The starting design is a nanobody that sits against a largely helical face of its target, the sporulation initiation phosphotransferase F protein from the TACK group.

Target sequence: MEKTIKILLVDDDSDYLEVTQLMLMDEGYDVIPATNGEDGVVKYKDSKPDIVFLDIKMPGIDGYETFFRIKKIDSDARVVFASSYALENEKYKKTKDMNLCGIINKPAEFDEYEKMIKKFAKNS

Starting binder sequence: EVQLVESGGGLVQPGGSLRLSCAASGFTFSSYTMAWYRQAPGKGRELVAGISRFGSLGYADSVKGRFTISRDNAKNTLYLQMNSLRPEDTAVYYCAAIKLFRRSGSADYHWGQGTLVTVSS

Modelled complex:
């Protein structure tokens, strides 16, 4: 891929979002932050990122609803959940059926992000 | 011991330009990620632009195409060229030196005292 890999980060924890953005930038990635699910959906549509890291527990629309809206825009969207909590069985199973790429359990070492990028990002 | 001193702020009309500088001392400048942040009245501090140890760049969407971050490791100085300034760019601008810890996913921040930029007609 000639262009820099573009990453959308969706998380309502602004401190976590910022540090993660800085680490990804340090490794040469182009990073688009979103502080809520609705903004995440808009930014997905506008920028068509190569991979999305998506928090589940957010005020407003949660990560599951955000995932579903993103998949409606782009059925080939590459989405990885980032979660500090146990996943709901029913909604989680639906996301797996819709080709969720994987899960990172927060707090996570940065190498877990790179592993997911290398495995799943479009044109990686 | 870490010192970051911003300069170059001021009052400017919309559409104008300013160049901010941040003089750094007390640490190995080339080993840090450097960034400009800003804080507008009634808002939290936000990342404006960052430049990695290796020269990789990141910009907030609101400033892309108008602002350019750069660093001069020989002079231990960070710069922000701000063009096409708008009233919504009015804020105190802070220089930050950031040590990233990949294993823990954490960062240590060092902050300057800030320089005020006011964009007003």
């Amino acid at each position: 891929m000639e262009k820099t890999i573009k990453i959308l980060l969706v998380d309502d924890d602004s401190d976590y979002l910022e540090v993660t953005q800085l680490m990804l930038m340090d490794e040469g990635y182009d990073v688009i932050p979103a502080t809520n699910g609705e903004d995440g959906v808009v930014k997905y549509k506008d920028s068509k990122p190569d991979i999305v890291f998506l928090d589940i527990k957010m005020p407003g629309i949660d990560g599951y609803e955000t995932f579903f809206r993103i998949k409606k825009i782009d059925s080939d969207a590459r989405v990885v959940f980032a979660s500090s909590y146990a996943l709901e069985n029913e909604k989680y199973k639906k996301t797996k059926d819709m080709n969720l790429c994987g899960i990172i359990n927060k707090p996570a070492e940065f190498d877990e992000y790179e592993k997911m990028i290398k495995k799943f990002a479009k044109n990686s | 011991e870490v010192q970051l001193v911003e300069s170059g702020g001021g009052l400017v009309q919309p559409g104008g330009s300013l160049r901010l500088s941040c003089a750094a001392s007390g640490f190995t400048f080339s080993s840090y990620t450097m960034a400009w942040y800003r804080q507008a009245p009634g808002k939290g501090r936000e990342l404006v632009a960052g430049i990695s140890r290796f020269g990789s760049l990141g910009y907030a969407d609101s400033v892309k195409g108008r602002f350019t971050i750069s660093r001069d490791n020989a002079k231990n100085t960070l710069y922000l060229q701000m063009n096409s300034l708008r009233p919504e760019d009015t804020a105190v601008y802070y220089c930050a030196a950031i040590k990233l810890f990949r294993r823990s996913g954490s960062a240590d921040y060092h902050w300057g005292q800030g320089t005020l930029v006011t964009v007003s007609s």

With each chain numbered sequentially, the binder's CDR3 loop lays Ile98, Leu100 and Tyr109 against target Leu22, and Ala107 against target Val19, while its Arg102 reaches an acidic cluster. In CDR2, Ser52 and Arg53 meet target Asp26, and framework Tyr37 hydrogen-bonds to target Glu18. Every structure and binding effect described here is a computed prediction, not a measurement.

The first variant puts threonine in place of the binder's Leu57, a CDR2 residue that only grazes target Met25. When this replacement is introduced, predicted binding improves, and the variant becomes the parent, the design on which further replacements are made. Thr57 is just as peripheral, so the contacts do not explain the gain.

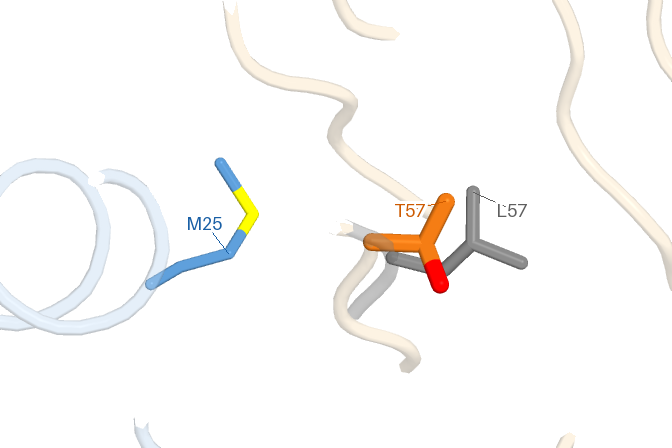
Threonine (orange) in place of binder Leu57 (gray), with target Met25 (blue). Throughout, dashed lines are the polar contacts of just the one model drawn; the text goes by what most predictions agree on, which may be fewer bonds.

Tyrosine goes in place of the binder's neighbouring Gly58, which also skims target Met25. According to the prediction, this makes the binder better at holding the target, and Tyr58 is kept. The ring rests on target Gln21 and Met25, and binder Ser56 now meets that methionine too. The likely benefit is coverage of a surface that glycine leaves open.

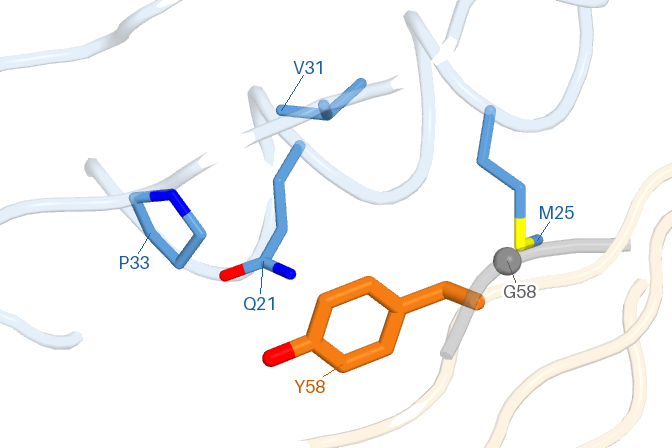
Tyrosine in place of binder Gly58, with target Gln21, Met25, Val31 and Pro33.

The binder is changed by isoleucine in place of Ser56, which lies against target Met25, and tyrosine in place of CDR3's Arg103, which forms a salt bridge with target Glu109. What follows for predicted binding is no net effect, and the parent stays. Ile56 contacts target Gly28, Tyr103 gives up the salt bridge, and binder Phe54 settles against target Asp26 and Glu27. Gains and losses may cancel.

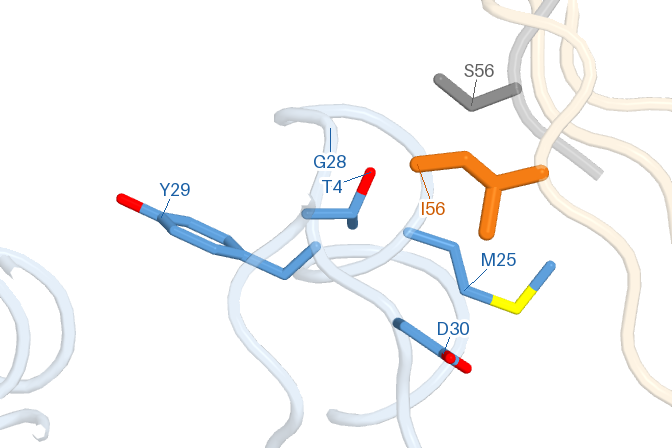
Isoleucine in place of binder Ser56, with target Met25, Gly28 and Tyr29.

Another variant has tyrosine in place of Phe101, a CDR3 residue at the edge of target Met23. When it enters the parent, computed binding holds steady, and the replacement is not adopted. Tyr101 makes the same glancing contact, suggesting that the added hydroxyl finds no useful partner.

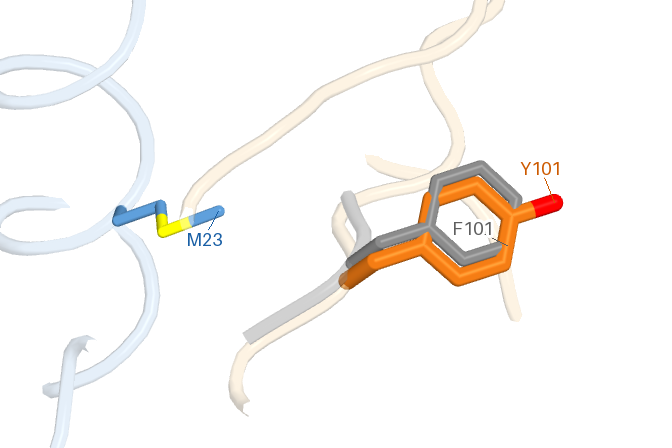
Tyrosine in place of binder Phe101, with target Met23.

Aspartate goes in place of CDR3's Ala107, which rests on target Val19. The prediction makes this binder far worse at holding the target, so alanine stays. No reliable bound arrangement emerges. A plausible reason is the cost of pressing a larger, charged group against a nonpolar side chain.

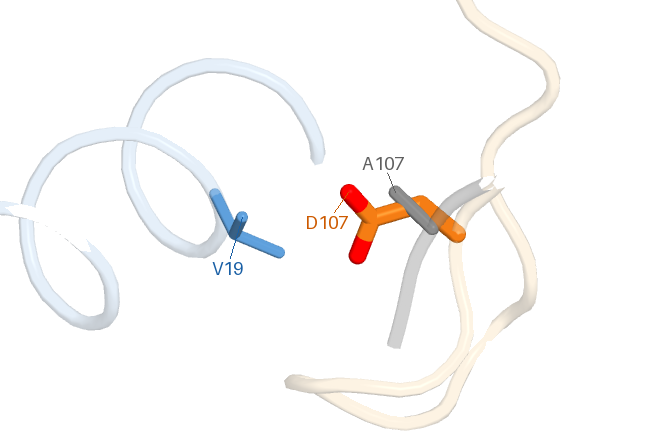
Aspartate in place of binder Ala107, with target Val19.

The binder is changed by leucine in place of Arg102, which forms salt bridges with target Glu27, Asp111 and Glu114 and holds target Phe110 through packing and a backbone hydrogen bond. The predicted result is impaired binding, and the parent stands. Leucine preserves both interactions with the phenylalanine and touches target Met23 and Glu27, but the salt bridges vanish. Nonpolar contact apparently cannot substitute for charge pairing in this acidic patch.

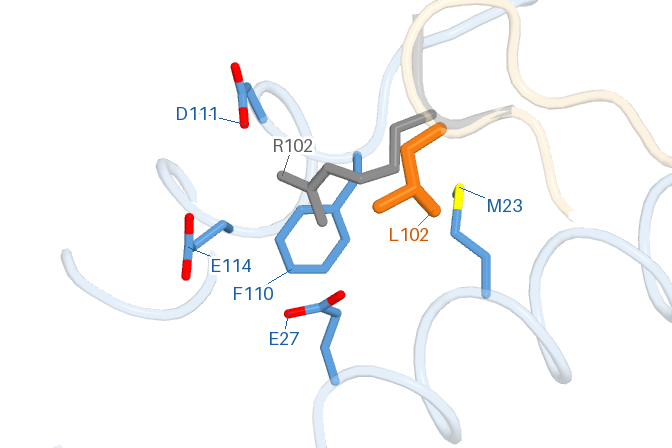
Leucine in place of binder Arg102, with target Glu27, Phe110, Asp111 and Glu114.

In CDR2, glycine goes in place of Ser52, which sits against target Asp26. When this is introduced, modelled binding improves, and Gly52 joins the parent. Glycine itself hardly reaches the target, but binder Arg53 gains a hydrogen bond from its backbone to target Asp26 and a salt bridge with target Glu27. Removing the side chain probably gives the loop the room or flexibility to settle closer.

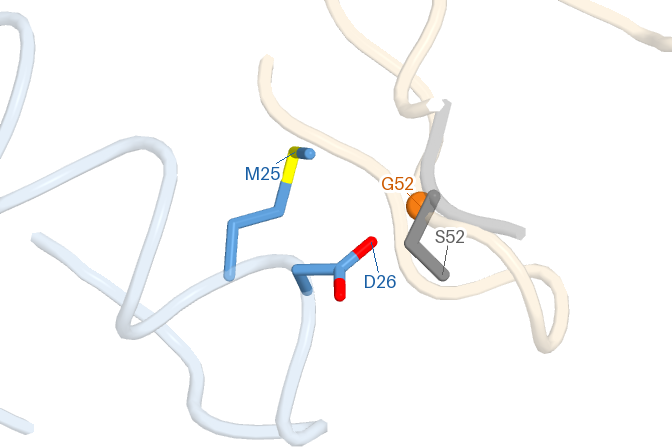
Glycine in place of binder Ser52, with target Met25 and Asp26.

Tyrosine is then tried in place of the binder's Gly52, which just brushes target Met25 and Asp26. According to the prediction, the binder becomes far worse at holding the target, and glycine is retained. The ring contacts both residues, but binder Arg53 loses its new interactions, and binder Thr33 loses a hydrogen bond that it makes to target Asp26 in the parent. The bulk seems to prop these polar partners apart.

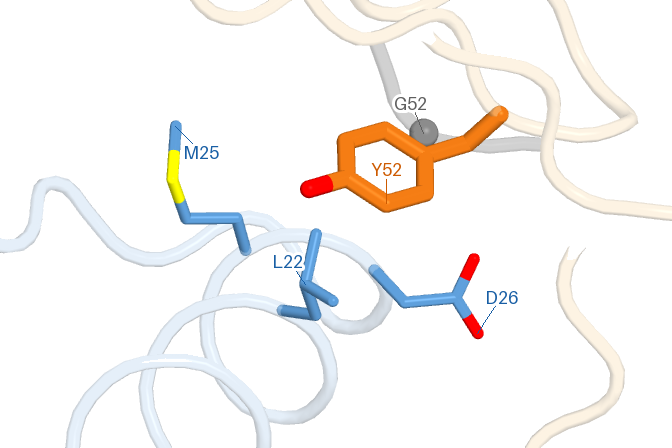
Tyrosine in place of binder Gly52, with target Leu22, Met25 and Asp26.

The binder receives histidine in place of both Thr33 in CDR1 and Tyr109 in CDR3, which in the parent hydrogen-bond to target Asp26 and Glu18 respectively. What follows is a severe impairment of predicted binding, and neither is kept. His33 leans on target Leu22, while His109 has no lasting contact. Losing the hydrogen bonds is a likely cause, though the two replacements cannot be judged separately.

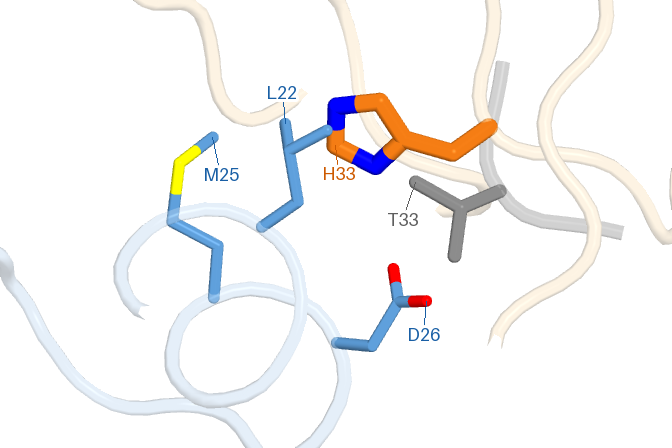
Histidine in place of binder Thr33, with target Leu22, Met25 and Asp26.

Leucine goes in place of the binder's Gly52, at the fringe of target Met25 and Asp26. With it in the parent, computed binding declines sharply, and the variant is set aside. Leucine touches both residues but costs binder Thr33 and Arg53 the same bonds as tyrosine does, which points to bulk in general as the problem.

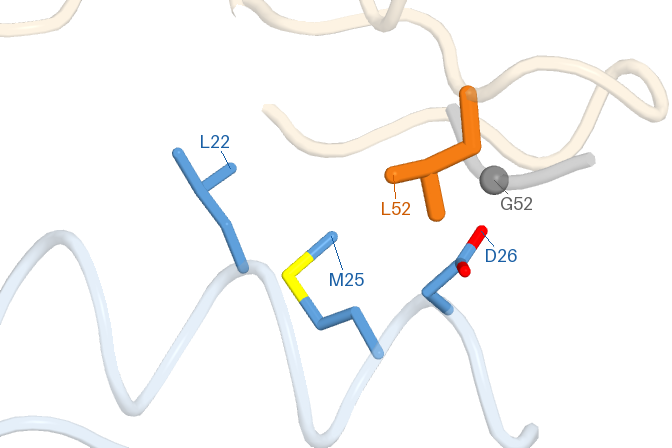
Leucine in place of binder Gly52, with target Leu22, Met25 and Asp26.

Elsewhere in CDR2, tyrosine goes in place of Gly50, which scarcely meets target Met25. The binder is predicted to be worse at holding the target, so Gly50 remains. The tyrosine hydrogen-bonds to target Glu18 and lies against target Leu22 and Met25, yet binder Thr33 and Arg53 lose their respective links to target Asp26 and Glu27. The new contacts appear to be worth less than those they displace.

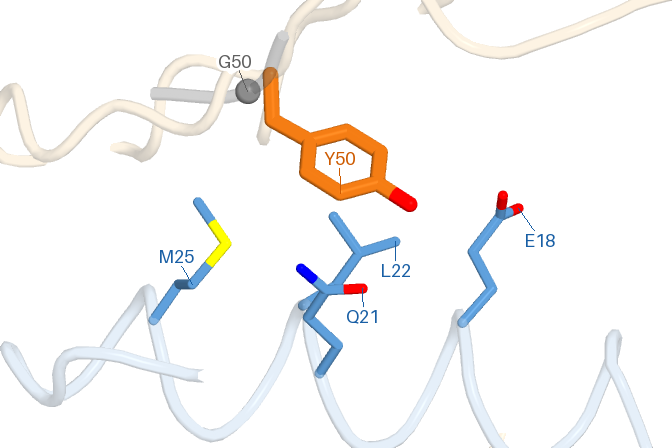
Tyrosine in place of binder Gly50, with target Glu18, Leu22 and Met25.

CDR3 is changed by lysine in place of Arg102, which engages target Glu27 and Phe110, and serine in place of Gly105, which grazes target Val19 and Met23. A large impairment of modelled binding follows, and the parent is unchanged. The binder shifts, both new residues make only faint contact, and its Tyr37 lets go of target Glu18. Lysine may lack the reach and hydrogen-bonding geometry of arginine, but the serine could also be responsible.

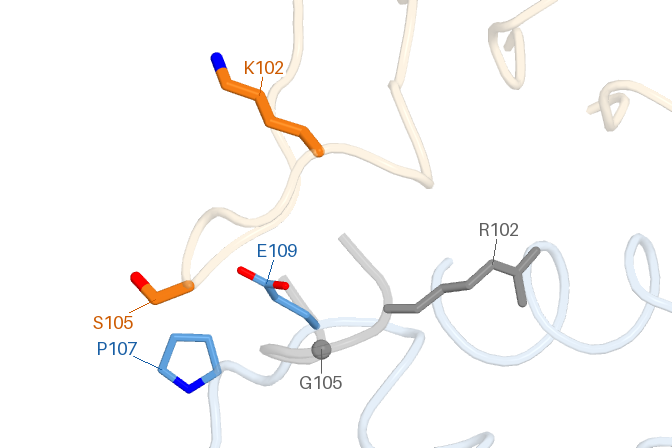
Lysine and serine in place of binder Arg102 and Gly105, with target Pro107 and Glu109 and the old binder laid onto the new pose.

Threonine goes in place of CDR2's Ser56, which rests on target Met25. When it is introduced, predicted binding falls steeply, so serine stays. Thr56 contacts target Met25 and Asp26, but the binder adopts a different pose. Size or branching alone is a poor explanation, since isoleucine is tolerated here in an earlier paired variant, and the contacts leave the cause open.

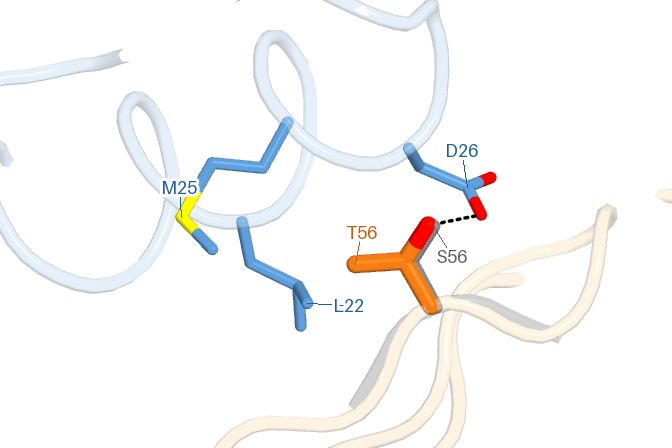
Threonine in place of binder Ser56, with target Leu22, Met25 and Asp26 and the old binder laid onto the new pose.

A CDR3 variant combines tyrosine in place of Phe101, which skims target Met23, with threonine in place of Gly105, which skims target Val19 and Met23. According to the prediction, the pair makes the binder better at holding the target, and both are carried forward. Tyr101 remains marginal, whereas Thr105 hydrogen-bonds to the backbone of target Ala108 and Phe110. Because Tyr101 alone is neutral in an earlier parent, the threonine probably supplies the gain by fastening the loop to exposed backbone.

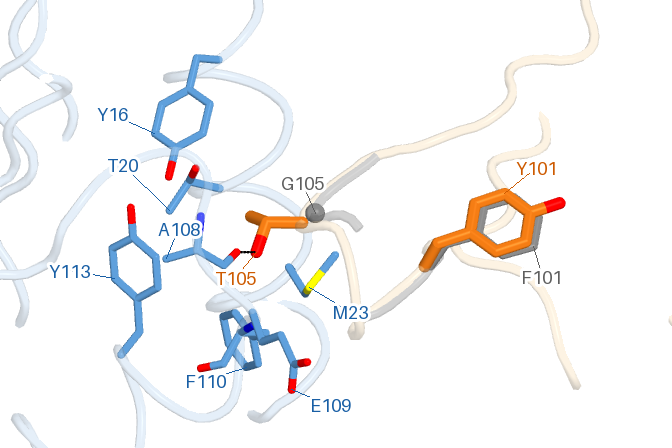
Tyrosine and threonine in place of binder Phe101 and Gly105, with target Met23, Ala108 and Phe110.

The binder is changed by threonine in place of Ser56, now hydrogen-bonded to the backbone of target Met25, and glycine in place of Tyr58, which covers target Gln21, Met25 and Pro33. The computed consequence is much weaker binding, and both are dropped. The binder finds no dependable placement. This agrees with the single variants, which favor serine and tyrosine at these positions.

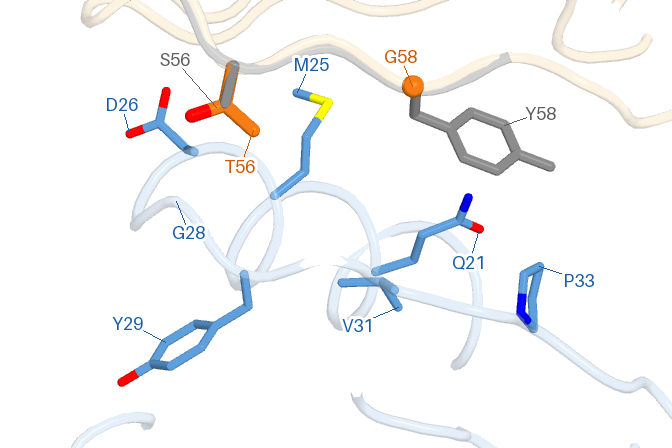
Threonine and glycine in place of binder Ser56 and Tyr58, laid onto the parent's pose, with target Gln21, Met25 and Pro33.

Arginine goes in place of the binder's Gly52, still only lightly touching target Met25 and Asp26. When it enters the parent, expected binding declines greatly, and glycine stays. Arg52 hydrogen-bonds to the backbone of target Met25 and presses on target Asp26, which loses its hydrogen bonds to binder Thr33 and the Arg53 backbone. Even a complementary charge seems unable to offset crowding here.

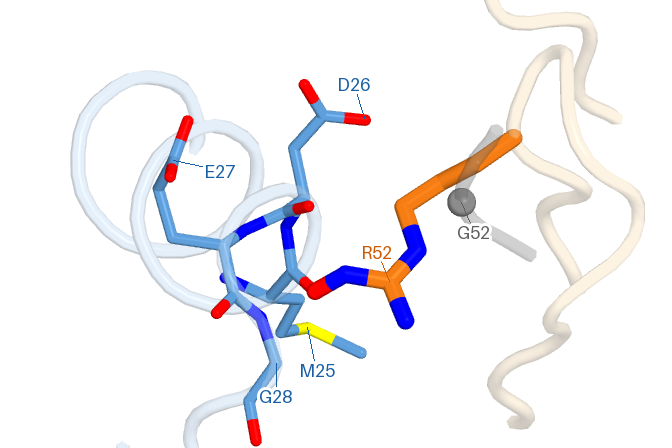
Arginine in place of binder Gly52, with target Met25, Asp26 and Glu27.

Isoleucine goes in place of the binder's Ala107, which sits on target Val19. The prediction leaves this binder far worse at holding the target, and the parent is retained. Ile107 keeps the valine contact, but binder Thr105 loses its bonds to the target backbone and the CDR2 contacts rearrange. Taken with the aspartate variant, this suggests room for only a small side chain.

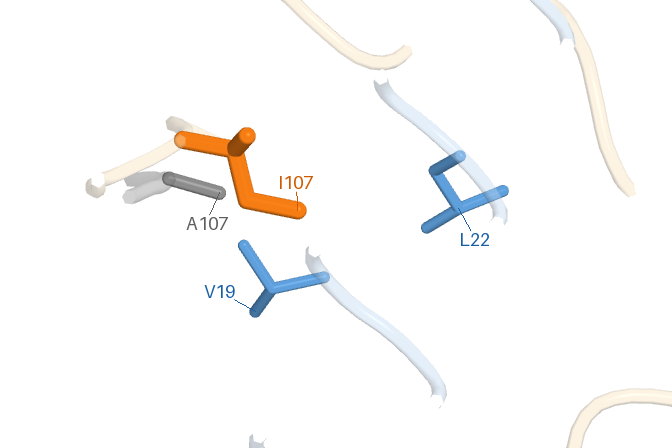
Isoleucine in place of binder Ala107, with target Val19 and Leu22.

The best design overall carries Gly52, Thr57, Tyr58, Tyr101 and Thr105. It is predicted to bind far better than the starting design, and its interface is modelled with confidence.

Final binder sequence: EVQLVESGGGLVQPGGSLRLSCAASGFTFSSYTMAWYRQAPGKGRELVAGIGRFGSTYYADSVKGRFTISRDNAKNTLYLQMNSLRPEDTAVYYCAAIKLYRRSTSADYHWGQGTLVTVSS

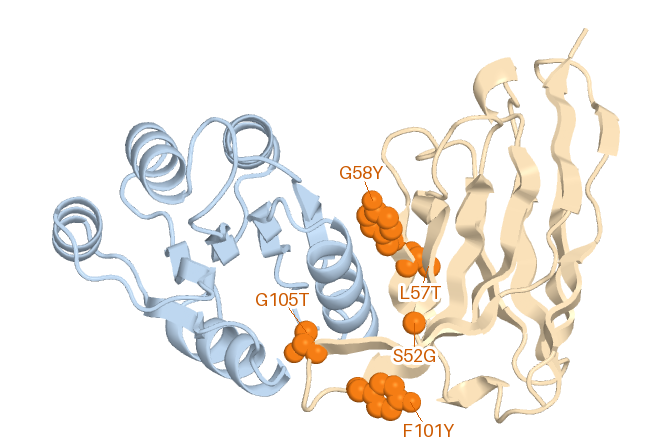
The final complex, with the target pale blue, the binder pale orange and the side chains that differ from the start as orange spheres.

The predictions favor a binder that covers the nonpolar side chains of the target's helix while pairing with the acids around them. In the binder, Leu100 and Tyr109 cover target Leu22, a small Ala107 fits against target Val19, and an aromatic Tyr58 spans target Gln21, Met25 and Pro33. Target Asp26 takes polar contacts from binder Thr33 and Arg53, and target Glu18 takes hydrogen bonds from binder Tyr37 and Tyr109. Arginine at binder position 102 suits the cluster of target Glu27, Asp111 and Glu114, while the binder's small polar Ser56 and Thr105 bond to target backbone.

The predictions also favor leaving space, with glycine at binder positions 50 and 52, where larger residues add contacts of their own but disrupt those of their neighbours. They argue against bulk or negative charge at binder position 107, threonine at 56, and trading the arginine at 102 for a nonpolar residue. On this surface, a replacement is most promising when it adds contact while preserving the polar network around target Asp26.